# Single swaps in a nanobody against a GIY-YIG nuclease family protein

The target was a GIY-YIG nuclease family protein from Pseudomonadota, possibly just one domain of it.

Target sequence: MTSETPGPKRTDGWVYVLSNPAWPGYVKVGSSLDARDRLRSYQTSSPFRDYTLECLVQVPDRRGFERSLHTALEGHRVGHTEWFRVHPQDVRNILNDMNKELP

Starting nanobody, numbered sequentially along the chain: QVQLQESGGGLVQPGGSLRLSCAASGSIKHLLKIGWYRQAPGKQREQVATIVGRSTAFYADSVKGRFTISRDNAKNTVYLQMNSLKPEDTAVYYCNALELLRDLDVEDSWGQGTQVTVSS

Predicted complex (target, then binder):
């Protein structure tokens, strides 16, 4: 709500889901103000530039949306990371369902 | 806040079957997640079977192929069909629901639990 009046907080942005063929059946769920920049950062950390952007949604509250998705997937979290043992198609379906429930 | 009531637990022999029910006080159609956890004595509560979003189901590896989660949105009820029961399935089974609120907070609700005992 502050796009026209500069302020200290930006709440809108993207929730993204990444995969890598090195780890089939796992995804990373994160949020960012700039999803393309975030993917580029991941690609520089791989010798094969092989991260795949599986899902991307623009939402008014990126951190809230990310938290809700993390909570829904908590039983599948890998350790204390932002990686989850779920297939990309399942997360795409869940993310689409969540997006339909929001105004 | 949704209220949850489990039923269907009991004593059963190995190889037997039970069907657990979880009746909700309100609509379950739009819940973020609904499903079943269990806790055996001295162990941490663990996820057994859940539906996330409209229809995406997850199962613990230890129950895949033996347990089936389903729901009836018209009756606001979720079920856990448990087949080929083993002694290690002995636990208190809890129904759990996550409601996504307008402010993107998640409201967590739990039933009181129902005991399942698998013993000769």
């Amino acid at each position: 709500m502050t796009s026209e009046t500069p302020g200290p907080k930006r709440t809108d942005g993207w929730v993204y889901v990444l995969s890598n063929p090195a780890w089939p059946g796992y995804v990373k769920v994160g949020s960012s103000l700039d999803a393309r920049d975030r993917l580029r950062s991941y690609q520089t950390s791989s010798p094969f530039r092989d991260y795949t952007l599986e899902c991307l949604v623009q939402v008014p509250d990126r951190r809230g949306f990310e938290r809700s998705l993390h909570t829904a997937l908590e039983g599948h979290r890998v350790g204390h990371t932002e990686w989850f043992r779920v297939h990309p198609q399942d997360v795409r379906n869940i993310l689409n369902d969540m997006n339909k429930e929001l105004p | 806040q949704v209220q949850l009531q489990e039923s269907g637990g009991g004593l059963v022999q190995p190889g037997g079957s039970l069907r657990l029910s979880c009746a909700a006080s309100g609509s379950i159609k739009h819940l973020l997640k609904i499903g079943w956890y269990r806790q055996a004595p001295g162990k941490q509560r663990e996820q057994v079977a859940t539906i996330v979003g409209r229809s995406t189901a997850f199962y613990a590896d230890s129950v895949k192929g033996r347990f089936t989660i389903s729901r009836d949105n018209a009756k606001n009820t979720v079920y856990l069909q448990m087949n080929s029961l083993k002694p290690e399935d002995t636990a208190v089974y809890y129904c759990n629901a996550l409601e996504l609120l307008r402010d993107l907070d998640v409201e967590d609700s739990w039933g009181q639990g129902t005991q399942v005992t698998v013993s000769s």

All structures and outcomes here were computed, and none was measured in an experiment.

## Mutant 1: Leu104Ile

With Leu104Ile in CDR3, predicted affinity decreased. The leucine had packed against target Asp61, Gly64 and Leu102 and made a backbone hydrogen bond to Ser68. Isoleucine kept only the Asp61 and Gly64 contacts, and binder Arg54 lost its salt bridge to target Glu101. Branching close to the backbone may have constrained the loop. The starting sequence remained the working design.

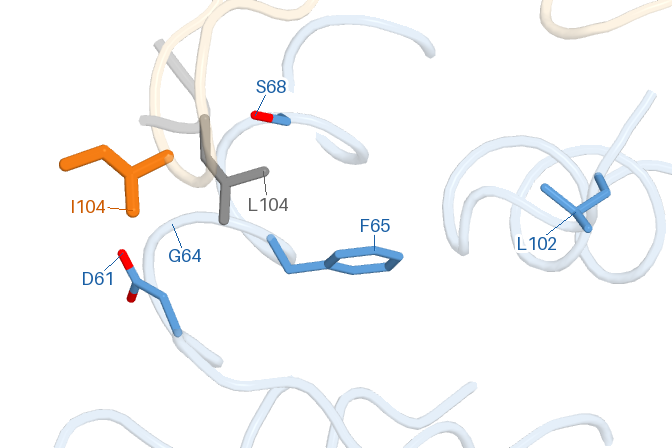
Leu104Ile near target Asp61, Gly64, Ser68 and Leu102, with the old side chain gray, the new one orange and target residues blue. Each close-up shows one of several predicted models, with close polar atoms joined by dashes; the text counts only contacts that most of the models share.

## Mutant 2: Thr56Ser

Thr56Ser in CDR2 left predicted affinity about the same. Threonine had rested on target Asp90 and Ile94. The nanobody now adopted a different pose, with serine touching Val86 and hydrogen bonding to Asp90 and the His87 backbone. The polar contacts apparently only made up for what was lost, and the swap was not kept.

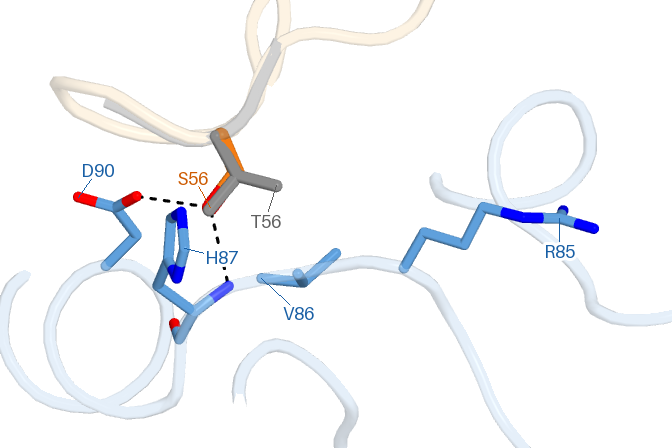
Thr56Ser with target Val86, His87 and Asp90, the old binder superimposed on the new pose.

## Mutant 3: Lys33Gly

Lys33Gly in CDR1 made the nanobody much less likely to bind, by the model. Lysine had lain against target Ala72, near the end of a helix, and with glycine no reliable pose emerged. The lysine's reach, its charge or its restraint of the backbone may have mattered, so it stayed.

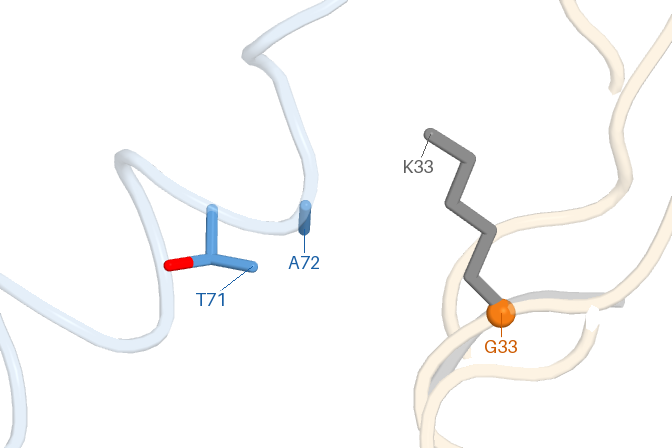
Lys33Gly beside target Thr71 and Ala72.

## Mutant 4: Lys33Arg

Lys33Arg increased predicted affinity. Where lysine had simply packed on target Ala72, arginine hydrogen bonded to the backbone of Thr71 and Ala72. Carbonyls at the end of a helix often lack partners, and a positively charged guanidinium group probably suited them well. The gain came despite loss of the salt bridge from binder Arg54 to target Glu101. This mutant became the working design.

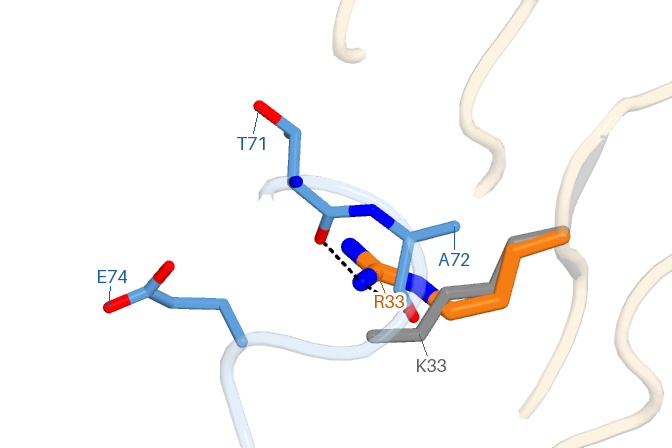
Lys33Arg with target Thr71, Ala72 and Glu74.

## Mutant 5: Ser55Gly

After Ser55Gly in CDR2, predicted affinity decreased sharply. Serine had only grazed target Asp97, yet without it the nanobody could not be placed with confidence. So faint a contact did not explain the result, though glycine may have loosened a loop that presented several interface residues. Ser55 was retained.

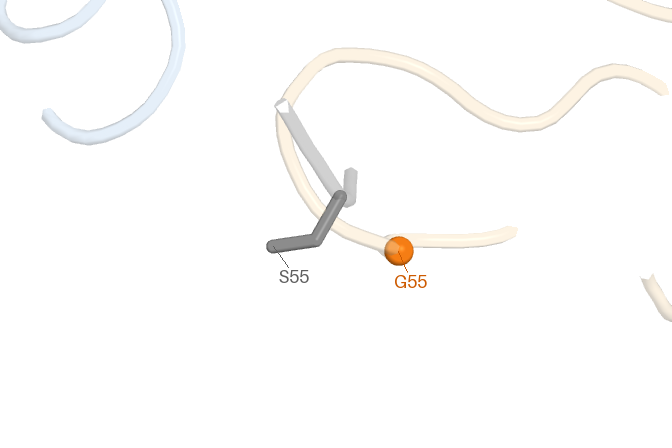
Ser55Gly, with no target residue near enough to be drawn.

## Mutant 6: Phe58Leu

The Phe58Leu mutant was more likely to bind, by the model. In CDR2, phenylalanine had spread across target Leu73, His76, Val86, Asp90 and Ile94, whereas leucine touched only His76, Val86 and Asp90. The extent of contact therefore did not account for the gain. A smaller, more adaptable hydrophobic side chain may have seated more comfortably. Leu58 joined Arg33 in the working design.

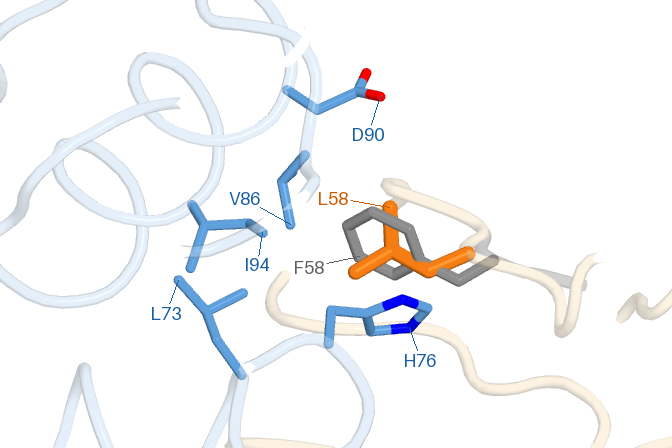
Phe58Leu among target Leu73, His76, Val86, Asp90 and Ile94.

## Mutant 7: Val52His

Val52His in CDR2 brought a decrease in predicted affinity. Both side chains packed on target Ile94, and the mutant added contacts from binder Leu98 to target Ala72 and from binder Leu100 to target Met98. Even so, the larger, polar imidazole was probably a poorer partner for isoleucine than compact, nonpolar valine. The swap was dropped.

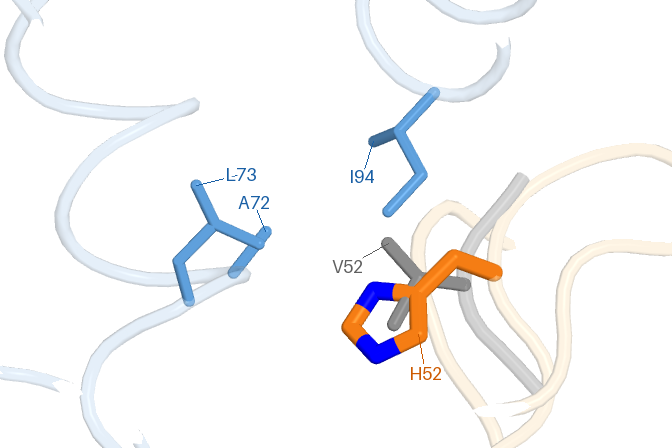
Val52His near target Ala72, Leu73 and Ile94.

## Mutant 8: Arg33Thr

With Arg33Thr, the nanobody was far less likely to bind, by the model. Threonine touched target Ala72 but lost arginine's hydrogen bonds to the Thr71 and Ala72 backbone. Taken with the lysine and glycine results, this suggested that the position needed a long, positively charged side chain, and that touching Ala72 was not enough. Arg33 stayed.

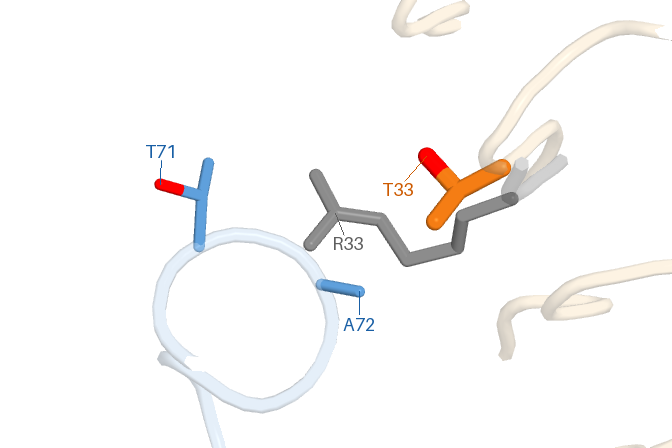
Arg33Thr next to target Thr71 and Ala72.

## Mutant 9: His30Gly

His30Gly in CDR1 made no appreciable difference to predicted affinity. Histidine had packed against target Glu101 and hydrogen bonded to it, while glycine merely brushed Leu102. The Glu101 contact seemed dispensable, perhaps because water could satisfy those polar groups equally well. The working design was unchanged.

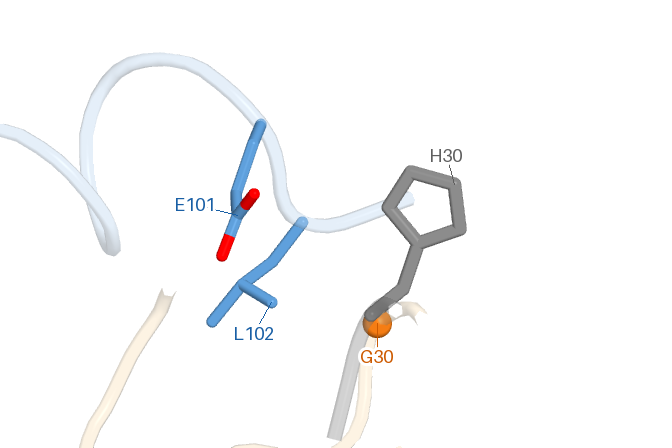
Her30Gly-site close-up showing the His30Gly swap with target Glu101 and Leu102.

## Mutant 10: Leu32Trp

Leu32Trp in CDR1 decreased predicted affinity. Leucine had sat on target Ala72 and Met98, and tryptophan extended that footprint to Ser68, Leu69 and Ile94. Binder Leu98 also reached Ala72, but binder Leu104 lost its backbone hydrogen bond to Ser68 and its contact with target Leu102. The bulky indole may have crowded the interface and nudged CDR3 aside. Leu32 was kept.

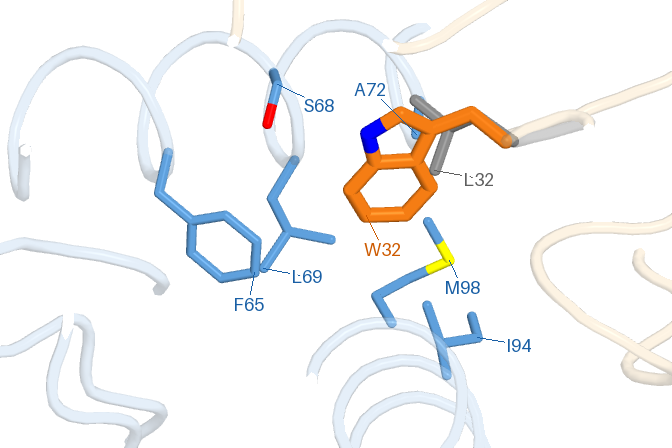
Leu32Trp amid target Ser68, Leu69, Ala72, Ile94 and Met98.

## Mutant 11: Leu98Glu

Leu98Glu in CDR3 left the nanobody much less likely to bind, by the model. Leucine had packed against target Thr71, and the glutamate mutant had no dependable pose. A negative charge was plausibly costly where a nonpolar side chain had covered the helix, especially facing such an acidic surface. The swap was discarded.

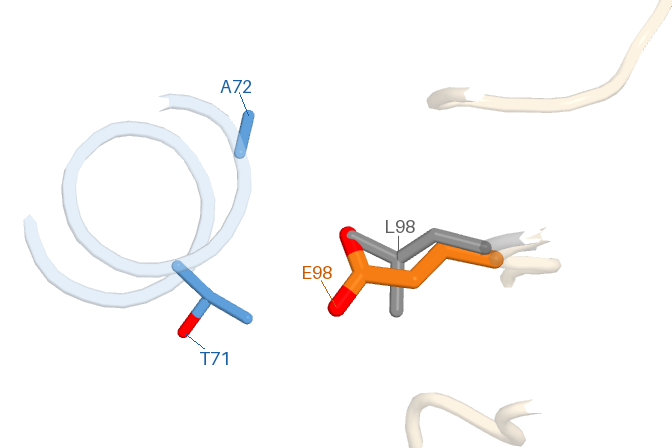
Leu98Glu with target Thr71 and Ala72, the mutant superimposed on the earlier pose.

## Mutant 12: Leu100Gly

For Leu100Gly in CDR3, predicted affinity held roughly steady. Leucine had touched target Leu102, whereas glycine made no consistent contact, and binder Leu104 slipped off target Asp61 and Gly64. Meanwhile binder Leu32 reached target Ser68, binder Leu101 met target Met98, and binder Arg54 formed a salt bridge with target Asp97. The gains and losses seemed to cancel, and the swap was not adopted.

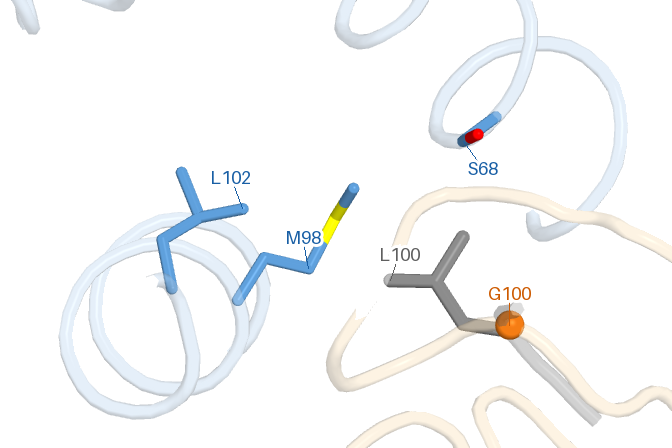
Leu100Gly near target Ser68, Met98 and Leu102.

## Mutant 13: Gly53Tyr

Gly53Tyr in CDR2 caused a large decrease in predicted affinity. Glycine had skimmed target Asp97, while tyrosine pressed on Asp97, Met98 and Glu101. Binder Leu32 gained a contact with target Ser68, but binder Arg54 lost its backbone hydrogen bond to Asp97, and binder Leu104 lost its hold on target Phe65 and Ser68. The ring probably kept CDR2 from lying close to the helix. Gly53 stayed.

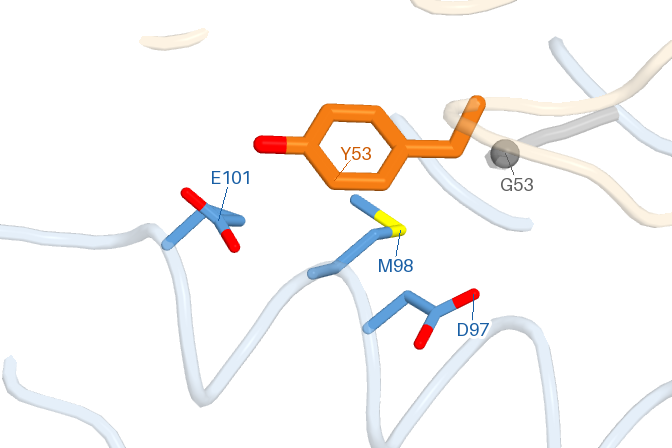
Gly53Tyr against target Asp97, Met98 and Glu101.

## Mutant 14: Leu104Gly

Leu104Gly made the nanobody more likely to bind, by the model. In the working design, this leucine had packed on target Asp61, Gly64, Phe65 and Leu102, with a backbone hydrogen bond to Ser68. Glycine only lightly touched Gly64, Arg67 and Ser68, and binder His30 lost its hydrogen bond to target Glu101.

The contacts did not explain the improvement. Since isoleucine had fared worse than leucine, and glycine better, backbone freedom may have counted for more here than packing. The swap was carried into the working design.

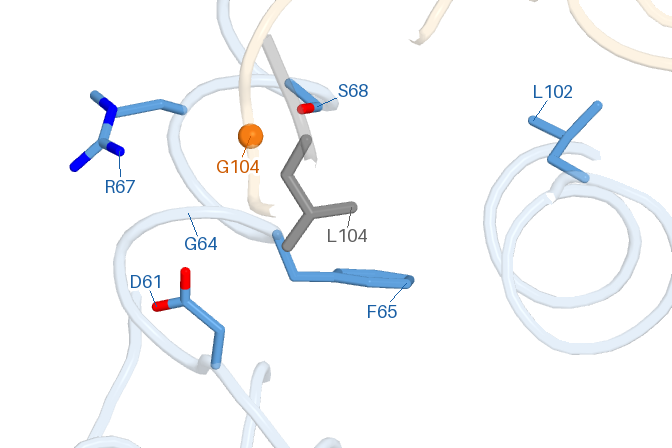
Leu104Gly with target Asp61, Gly64, Phe65, Arg67, Ser68 and Leu102.

## Mutant 15: Val52Ser

On making Val52Ser, predicted affinity decreased steeply. Valine had packed on target Ile94, and serine yielded no trustworthy pose. With both a larger and a smaller polar residue faring worse, the site appeared to favor a compact hydrophobic side chain. Valine was retained.

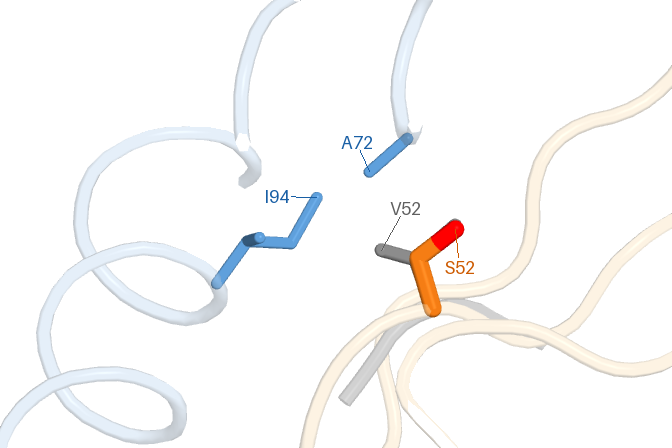
Val52Ser with target Ala72 and Ile94, the mutant superimposed on the earlier pose.

## Mutant 16: Leu58Phe

Leu58Phe, a return to the starting residue, was less likely to bind, by the model. Leucine by now touched target His76 and Asp90, and phenylalanine again added Leu73, Val86 and Ile94. Binder Asp105 gained a salt bridge to target Arg67, while framework Gln47 lost contact with target Gly75. The preference for leucine thus held with Gly104 present, again suggesting that fit outweighed coverage. Leu58 stayed.

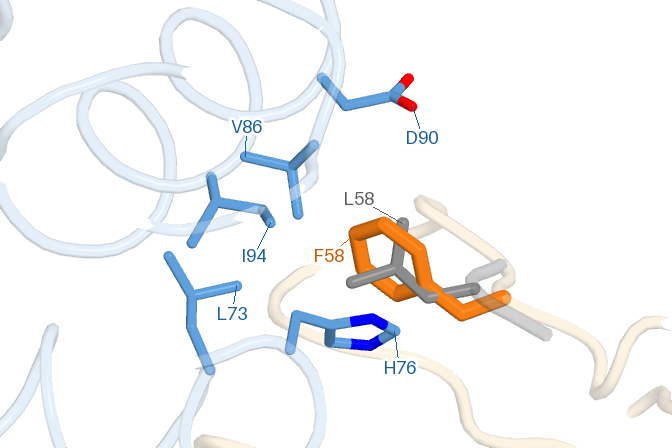
Leu58Phe surrounded by target Leu73, His76, Val86, Asp90 and Ile94.

## Mutant 17: Leu58Tyr

With Leu58Tyr came a large decrease in predicted affinity. The pose shifted, and tyrosine lay on target Gly75 and His76 instead of His76 and Asp90. Binder Leu98 picked up target Ala72, but binder Gln47 lost its hydrogen bond to His76 and binder Arg54 stopped packing on target Asp97. A ring with an added hydroxyl was probably too long and polar for the site. The swap was rejected.

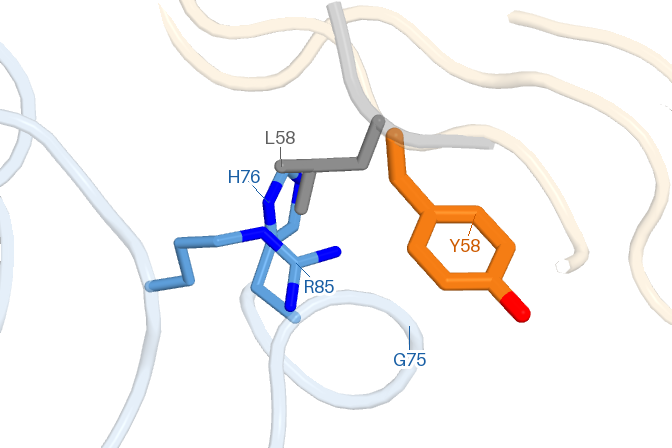
Leu58Tyr with target Gly75, His76 and Arg85, the old binder superimposed on the new pose.

## Mutant 18: Leu58Gln

Leu58Gln decreased predicted affinity. In a different pose, glutamine packed on target Gly75 and His76 and hydrogen bonded to the Gly75 backbone, giving up leucine's contact with Asp90. Because glutamine is close to leucine in size, the result suggested that nonpolar character mattered as well as modest bulk. The working design kept leucine.

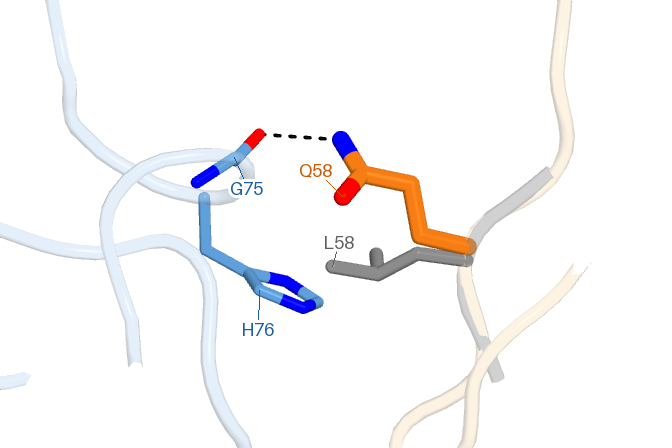
Leu58Gln with target Gly75 and His76, the old binder superimposed on the new pose.

## Mutant 19: Gly53Tyr

Gly53Tyr, this time alongside Gly104, made the nanobody far less likely to bind, by the model. In place of glycine's faint touch on target Asp97, tyrosine packed on Asp97 and Met98. Binder Arg33 gained packing on target Ala72, and binder Ser55 hydrogen bonded to Asp97. Binder Arg54, however, again lost its backbone hydrogen bond to Asp97, supporting the inference that CDR2 needed a close approach here. The swap was not kept.

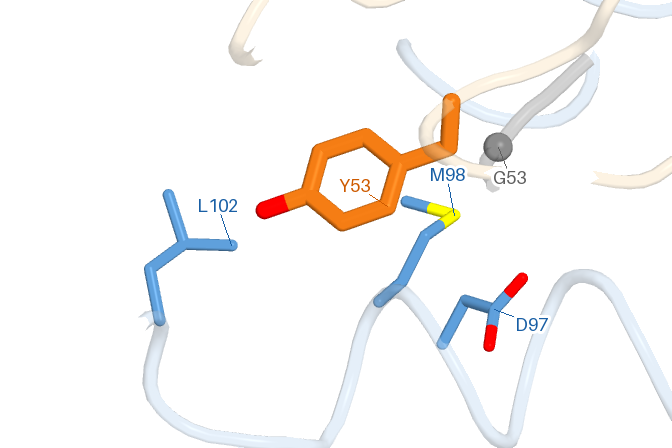
Gly53Tyr near target Asp97, Met98 and Leu102.

## The final design and what the target favored

The best design was mutant 14, carrying Lys33Arg + Phe58Leu + Leu104Gly. Its interface was predicted with confidence, and by the model it was far more likely to bind than the starting nanobody.

Final sequence: QVQLQESGGGLVQPGGSLRLSCAASGSIKHLLRIGWYRQAPGKQREQVATIVGRSTALYADSVKGRFTISRDNAKNTVYLQMNSLKPEDTAVYYCNALELLRDGDVEDSWGQGTQVTVSS

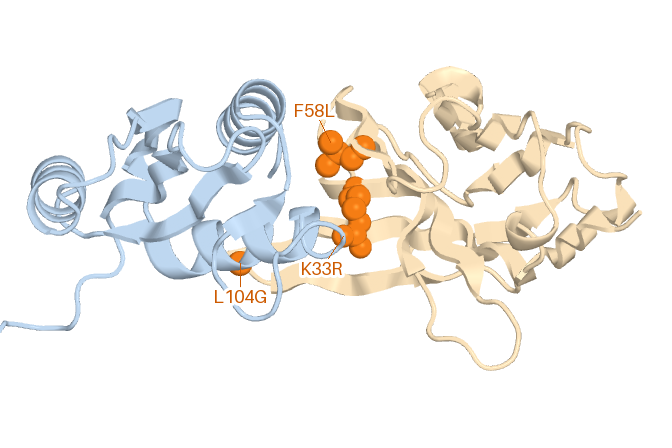
The whole final complex, with the target pale blue, the binder pale orange and the side chains that differ from the start as orange spheres.

The predictions favored an interface carried by CDR1 and CDR2, with support from CDR3. Binder position 33 did best with a long, positive hydrogen bond donor, arginine, at the backbone of target Thr71 and Ala72. Around it, modest hydrophobic side chains were preferred: binder Leu32 on target Ala72 and Met98, Val52 on Ile94, Leu58 on His76 and Asp90, and Leu98 on Thr71. Keeping binder Gly53 and Ser55 was also favored, on either side of Arg54, which held target Asp97 through a backbone hydrogen bond and a salt bridge.

Framework contacts were present but never tested directly. Binder Gln47 hydrogen bonded to target His76, and binder Asp61 paired with target Arg85, although the like-charged binder Lys64 sat close to that arginine. Binder position 56 accepted threonine or serine, positions 30 and 100 tolerated glycine, and position 104 did best with it.

The predictions argued against aromatic bulk at binder positions 32, 53 and 58, polar replacements at 52 and 58, a short side chain at 33, glycine at 55, glutamate at 98 and isoleucine at 104. Touching more of this target did not in itself raise predicted affinity, and the model generally favored side chains that fitted without disturbing their neighbors.